Interviewer: The target is MerP, the binding protein of a MerTP family mercury permease from Actinomycetota.

Its sequence is: MSEFTADGTDRTTTLKISGLTCEHCVAHVTEELEALPGVKNVSVILNKGGQSVATVVSDVVVDDAALAAAVDEAGDYVLDAVERDAV

The starting nanobody, numbered sequentially along its chain, is: EVQLVESGGGLVQPGGSLTLSCAASGFTFSLARMAWYRQAPGKKRELVAGISSRGRTDYMDSVKGRFTISRDNAKNSVYLQMNSLRAEDTAVYYCATRVLVPSGYIRRLEELWGQGTLVTVSS

Co-folded model of the target and the binder:
Amino acid sequence: MSEFTADGTDRTTTLKISGLTCEHCVAHVTEELEALPGVKNVSVILNKGGQSVATVVSDVVVDDAALAAAVDEAGDYVLDAVERDAV
Amino acid sequence: EVQLVESGGGLVQPGGSLTLSCAASGFTFSLARMAWYRQAPGKKRELVAGISSRGRTDYMDSVKGRFTISRDNAKNSVYLQMNSLRAEDTAVYYCATRVLVPSGYIRRLEELWGQGTLVTVSS
Repeated sequence: MSEFTADGTDRTTTLKISGLTCEHCVAHVTEELEALPGVKNVSVILNKGGQSVATVVSDVVVDDAALAAAVDEAGDYVLDAVERDAV
Repeated sequence: EVQLVESGGGLVQPGGSLTLSCAASGFTFSLARMAWYRQAPGKKRELVAGISSRGRTDYMDSVKGRFTISRDNAKNSVYLQMNSLRAEDTAVYYCATRVLVPSGYIRRLEELWGQGTLVTVSS
């Protein structure tokens, strides 16, 4: 059962991800992140050779461990950083 | 606090087998990627094998077919079965995980390591 903030406002979480090289990589990461409870939208900007940026919109707080697990499951990628509730 | 404690290292003849174990605590083990690294004297630490939370595995080329990584989420443990050992497998083997830690407004990746266990393969 997901934890819910109850304010009804979507939350935006930004992920920095290393190791993405192609659109198949992006598709795998997107699929795994979209499968997380409460996730409404995932958008990935691919940056070959650097940190790609995934934007995750959700109606609940998604745990760091769950985000990392989704990225790890998608392939040989590394979740380098998480920024919650863009300031 | 995160703890990773390796065991099972020792002296073995070429062609022999060893099983390394790593007991983990202080984090959500069932969601964490676990890995084994090794470091031989005078060399950089290198990734040997990794396993995702759902059991997807990866191996360095030189150990593929000889080593098997596995996990037991009920015991918070990860294992490395090493078969057909060779002299070049001699190294200190480390259990490792990655966690996101607070750094101001963001969370940044930190790699955490155990103390290591020595494997010596000698004829």

Designer: All the structures and binding effects we discuss are computed predictions, not measurements.

Interviewer: What does Leu109→Pro do in the binder's CDR3?

Designer: It is predicted to be neutral, so the starting design remains the current lead. Leucine rests against target Asp80 and shares a backbone hydrogen bond with it. Proline, which has no backbone NH, keeps only the packing. Elsewhere, binder Arg33 gains a salt bridge to target Asp72, while binder Arg54 loses its bridge to target Glu73 and binder Arg56 lets go of target Gly75.

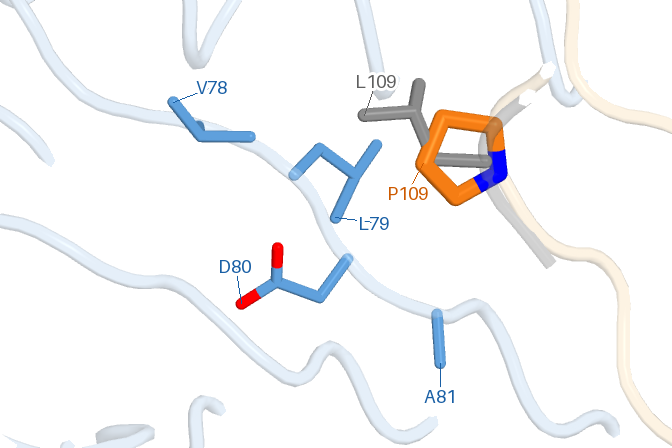
Leu109→Pro beside target Val78 to Ala81, with the old side chain gray, the new one orange and target residues blue. Each close-up shows one of several predicted models, with close polar atoms joined by dashes; only those that persist from model to model count as bonds in the text.

Interviewer: And Tyr105→Gly, in the same loop?

Designer: That swap is expected to help, and it joins the current lead. Neither residue makes a lasting contact with the target here, so the contacts don't explain the gain. Glycine may let the loop settle more easily.

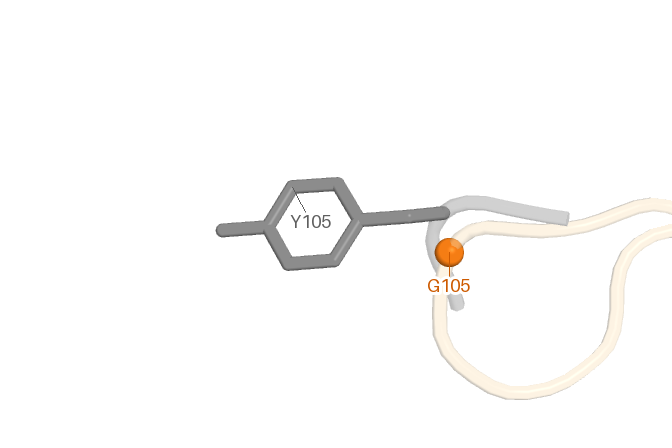
Tyr105→Gly, with no target residue near enough to show.

Interviewer: How does Leu31→Ile fare in CDR1?

Designer: It scores far below the current lead. Leucine lies against target Ala65 and Ala69 on a helix, and with isoleucine no reliable binding arrangement emerges. The two are equal in size, so branching next to the backbone probably fits this surface poorly.

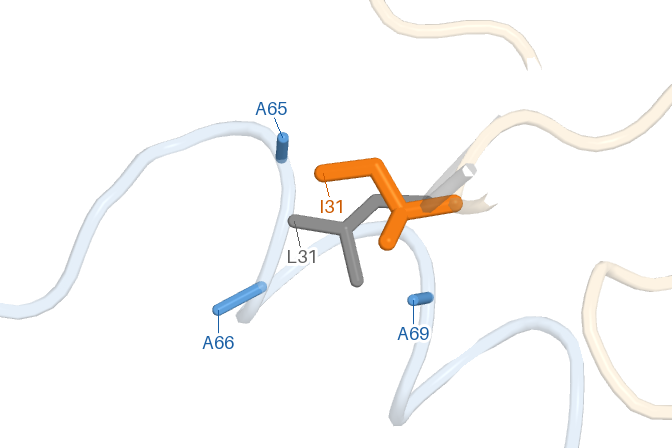
Leu31→Ile with target Ala65, Ala66 and Ala69.

Interviewer: What about Ile106→Leu in CDR3?

Designer: It is expected to hurt. Both side chains lean on target Glu83, so the contacts offer no clear reason. A residue branched at its beta carbon may better support an extended backbone beside the target's strand.

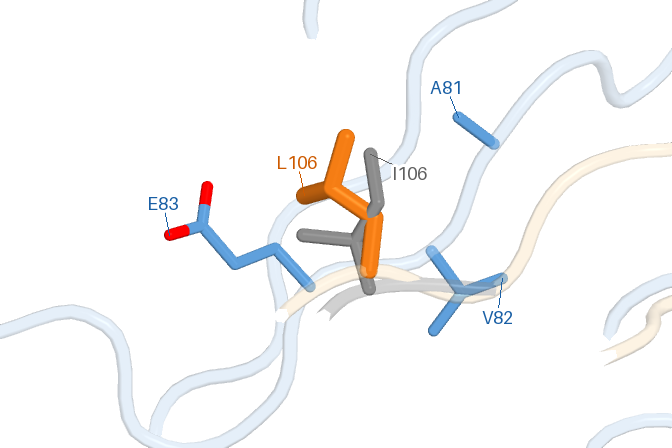
Ile106→Leu with target Ala81, Val82 and Glu83.

Interviewer: Next door, what happens with Arg107→Val?

Designer: The swap is predicted to be strongly deleterious. Arginine packs against target Asp64 and forms a salt bridge with it, while its backbone bonds to that of target Val82. It also sits near a like charge, target Arg84. Valine removes that repulsion but offers the aspartate no polar partner, which may be why the complex becomes uncertain.

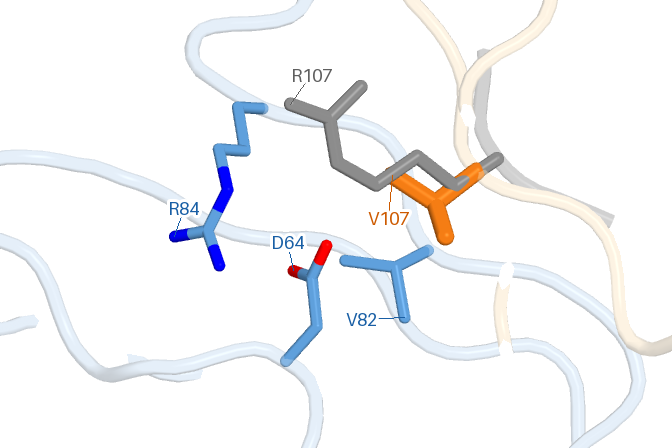
Arg107→Val with target Asp64, Val82 and Arg84.

Interviewer: And Arg107→Tyr?

Designer: This variant also scores far below the current lead, with no dependable placement on the target. Tyrosine can donate a hydrogen bond, but its rigid ring may hold the hydroxyl where it cannot replace arginine's link to target Asp64.

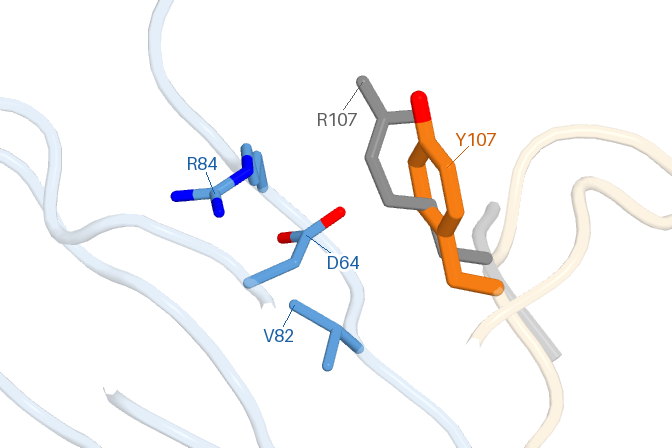
Arg107→Tyr with target Asp64, Val82 and Arg84.

Interviewer: What does Leu100→Lys do in CDR3?

Designer: It is expected to hurt badly. Leucine nestles against target Asp64, Leu79 and Val82, whereas the lysine variant has no convincing bound structure. Despite the nearby aspartate, this patch is largely hydrophobic, and burying a charge there is probably costly.

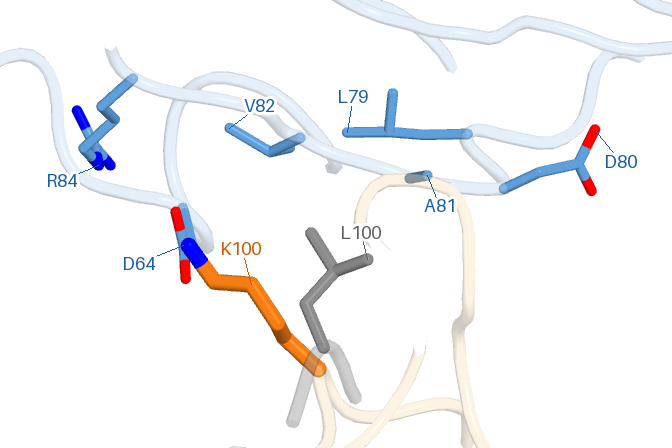
Leu100→Lys overlaid on the earlier design's pose, with target Asp64, Leu79 to Val82, and Arg84.

Interviewer: How about Leu109→His?

Designer: It scores far below the current lead. The backbone hydrogen bond to target Asp80 survives, but the side chain's packing moves from Asp80 to target Val78. Leucine and proline both lie against Asp80, so that contact may matter, although the shift hardly explains so large a drop.

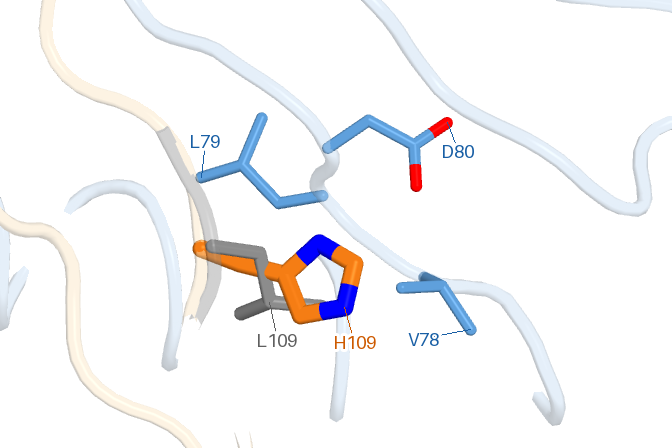
Leu109→His with target Val78, Leu79 and Asp80.

Interviewer: In CDR2, what comes of Arg54→Ser?

Designer: The prediction is that it is deleterious. Arginine forms salt bridges with target Glu32 and Glu73, while serine manages only a hydrogen bond to Glu73. Binder Arg56 also loses its hold on target Gly75. Binder Asp58 is no longer close to the like charge of target Asp76, but that relief apparently cannot make up for the losses.

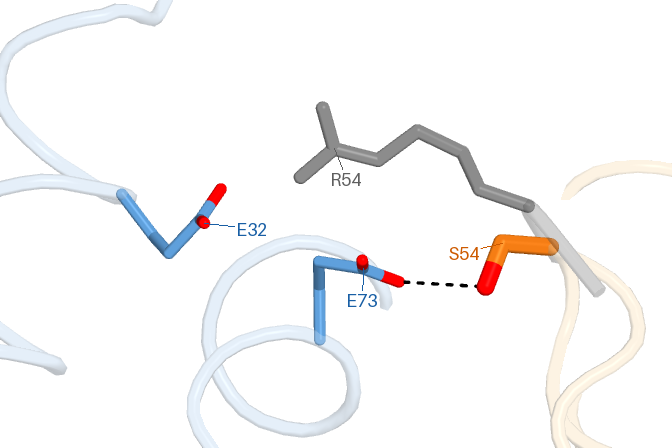
Arg54→Ser with target Glu32 and Glu73.

Interviewer: And its neighbour, Ser53→Trp?

Designer: That is expected to hurt a great deal. Serine only grazes target Ala69 and Glu73, and with tryptophan the binder cannot be placed reliably. A light contact need not mean spare room, and the large ring probably crowds the helix.

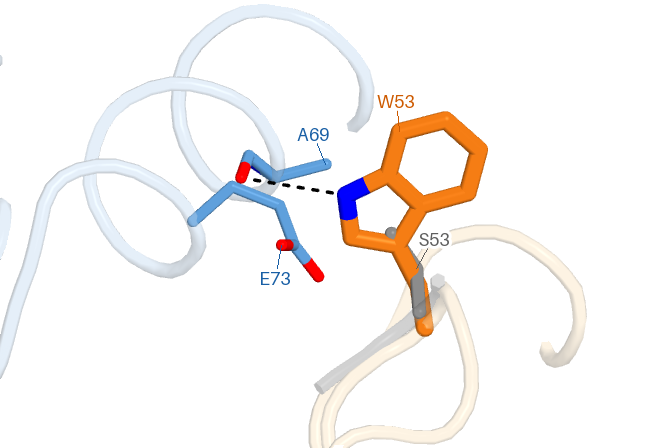
Ser53→Trp with target Ala69 and Glu73.

Interviewer: What is the prediction for Arg56→Val?

Designer: Strongly deleterious. This CDR2 arginine donates hydrogen bonds to the backbone of target Asp72 and Gly75, rests on Gly75 and pairs with target Asp76. The end of a helix exposes carbonyl oxygens that suit a long, positive donor. Valine lacks both reach and charge, which plausibly explains why its binding mode is unresolved.

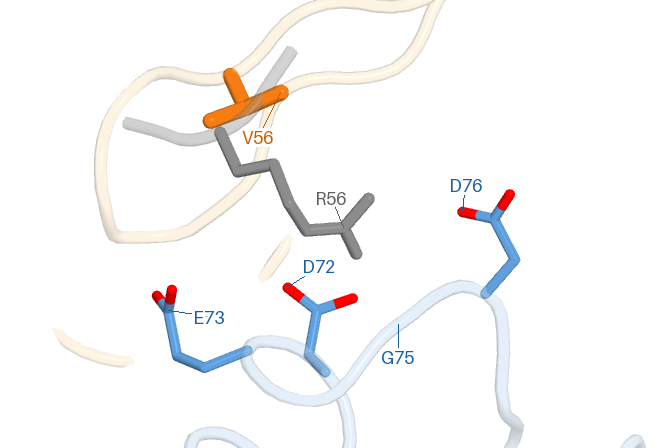
Arg56→Val with target Asp72, Glu73, Gly75 and Asp76.

Interviewer: Back in CDR3, how does Ile106→Val compare?

Designer: It scores about level with the current lead, so isoleucine stays. Valine keeps the contact with target Glu83. It also shares the beta branching that leucine lacks, which supports the idea that shape counts for more than size here.

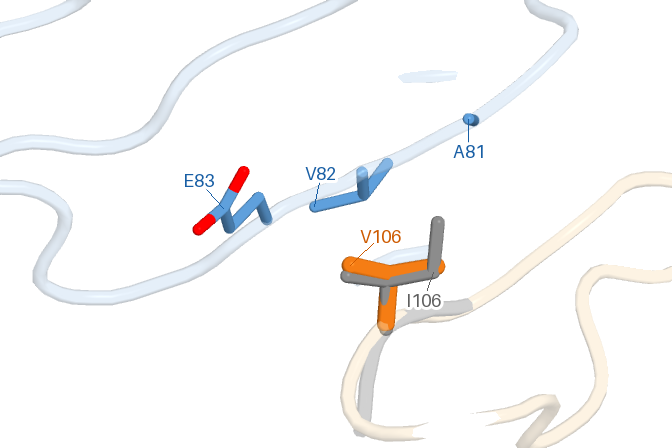
Ile106→Val with target Ala81, Val82 and Glu83.

Interviewer: What about Ser52→Thr in CDR2?

Designer: It is predicted to be beneficial, and the current lead now carries Thr52 along with Gly105. Threonine preserves serine's hydrogen bond to target Glu73 and adds packing against target Asp72 and Glu73. Its extra methyl group seems to fill a small gap without sacrificing the hydroxyl's role.

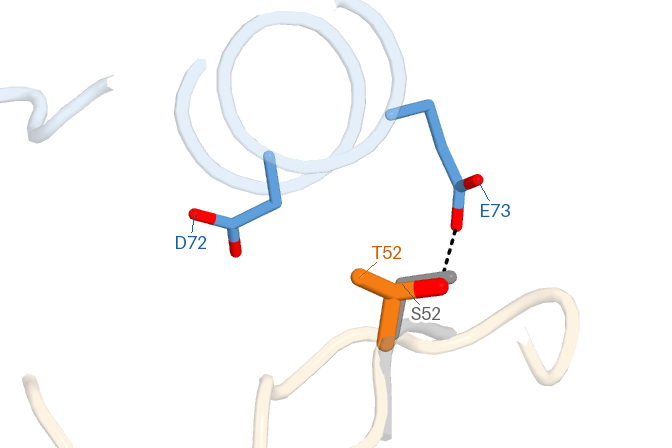
Ser52→Thr with target Asp72 and Glu73.

Interviewer: How does Arg33→Gln do in CDR1?

Designer: The variant scores far below the current lead. Both residues sit against target Asp72, so the contacts leave this unexplained. One possibility is that the acidic surface favors a positive charge here even without a steady salt bridge.

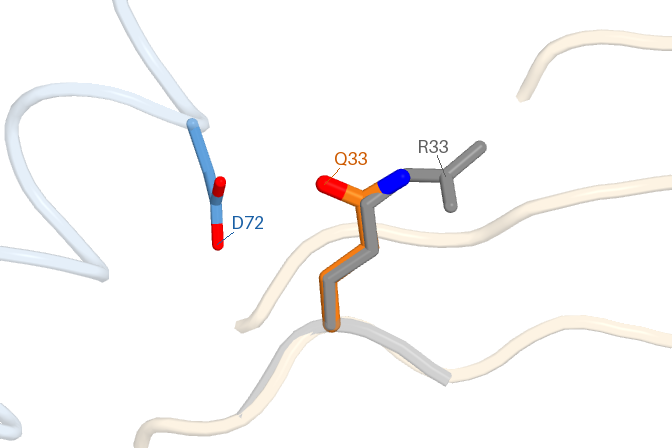
Arg33→Gln with target Asp72.

Interviewer: And Arg107→Ser in CDR3?

Designer: This swap is expected to help, and it is carried into the current lead. Serine replaces the salt bridge to target Asp64 with a hydrogen bond and keeps the backbone bond to target Val82. Binder Gly105 gains a backbone bond to target Arg84, though binder Leu100 loses touch with target Val82. A small polar residue may satisfy the aspartate while letting the loop pair further along the strand.

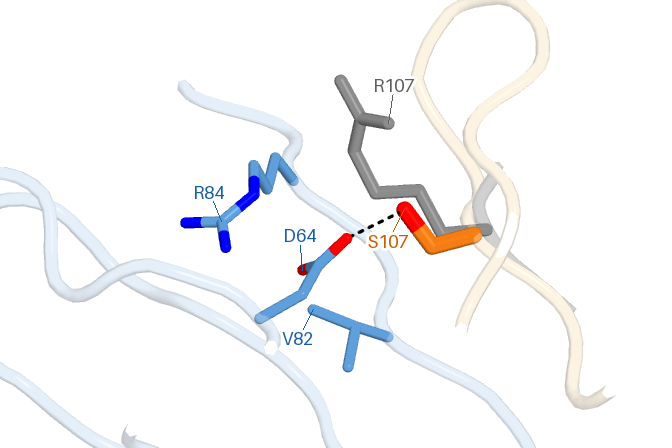
Arg107→Ser with target Asp64, Val82 and Arg84.

Interviewer: What does Gly55→Arg do in CDR2?

Designer: It is predicted to be neutral, so glycine stays. Glycine just brushes target Glu73, arginine finds no stable partner, and binder Ser53 loses a hydrogen bond to that glutamate. Extra positive charge seems to need suitable placement, even against an acidic target.

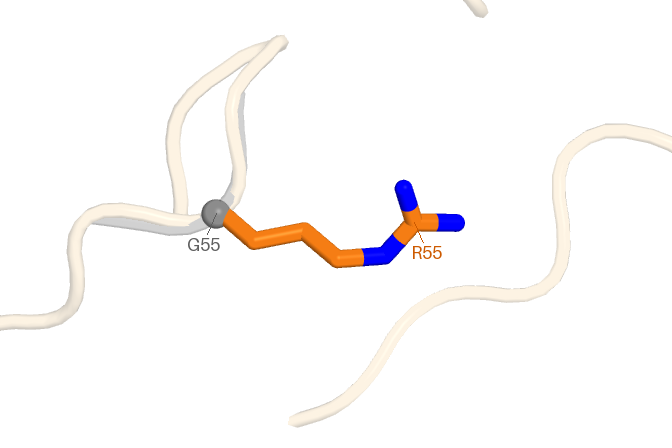
Gly55→Arg, with no target residue near enough to show.

Interviewer: How about Arg54→Asn?

Designer: It is expected to hurt severely. Asparagine still touches target Glu73 and hydrogen-bonds to it, but the salt bridges to target Glu32 and Glu73 disappear, as does a backbone hydrogen bond to Glu73. Since serine also falls short, charge and reach appear to matter beyond polarity alone.

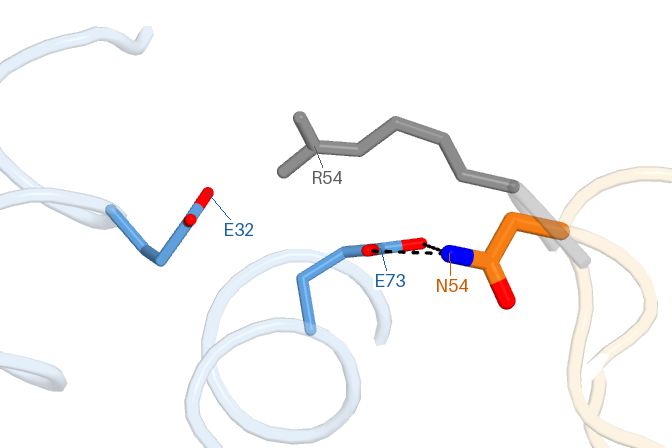
Arg54→Asn with target Glu32 and Glu73.

Interviewer: What happens with Ser107→Phe?

Designer: It scores far below the current lead and yields no trustworthy complex. Serine bonds to target Asp64 and, through its backbone, to target Val82. Phenylalanine's side chain cannot supply the first bond, and its bulk may disturb the second.

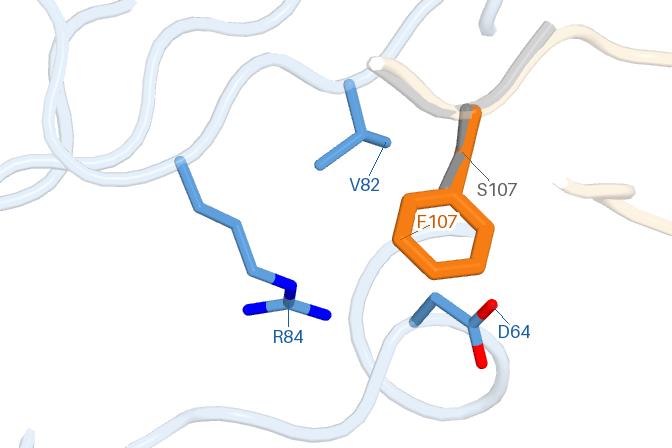
Ser107→Phe with target Asp64, Val82 and Arg84.

Interviewer: Which design comes out best overall?

Designer: The one carrying Ser52→Thr/Tyr105→Gly/Arg107→Ser. It scores far above the starting nanobody, and its interface is predicted with confidence.

Its sequence is: EVQLVESGGGLVQPGGSLTLSCAASGFTFSLARMAWYRQAPGKKRELVAGITSRGRTDYMDSVKGRFTISRDNAKNSVYLQMNSLRAEDTAVYYCATRVLVPSGGISRLEELWGQGTLVTVSS

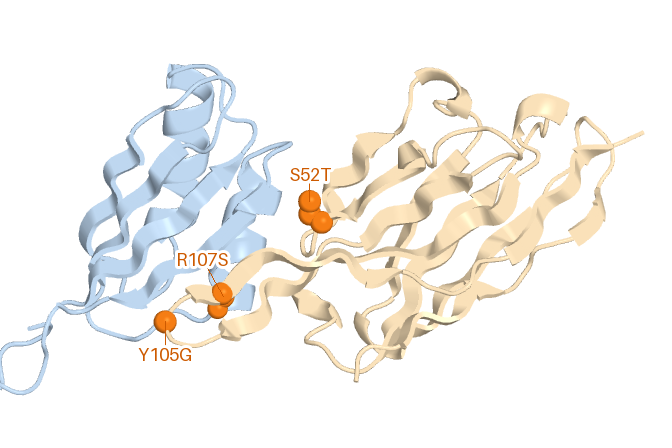
The final complex, with the target pale blue, the binder pale orange and the side chains changed by Ser52→Thr/Tyr105→Gly/Arg107→Ser as orange spheres.

Interviewer: So what does this target want from a binder?

Designer: The predictions favor well-placed positive charge around its acidic helical surface. Binder Arg54 bridges target Glu32 and Glu73, binder Arg56 bonds to the backbone of target Asp72 and Gly75, and binder Arg33 lies against that same aspartate. Binder Arg98 also pairs with target Asp72, though no swap tests it. Close to the helix, the binder does best with small hydroxyl residues, Thr52 and Ser53, and with leucine at 31 against the target's alanines.

Along the target's strand, the predictions favor backbone pairing from binder positions 105, 107 and 109 to target Arg84, Val82 and Asp80. That goes with glycine at 105, isoleucine or valine at 106 and serine at 107. Leucine suits 109, where proline is tolerated, and binder Leu100 supplies hydrophobic packing against target Leu79.

On the binder, they argue against replacing the arginines at 33, 54 and 56 with neutral residues, putting lysine at 100 or histidine at 109, crowding 53 with a large ring, or giving 107 valine or an aromatic side chain. Even exchanging leucine and isoleucine at 31 or 106 is expected to weaken binding.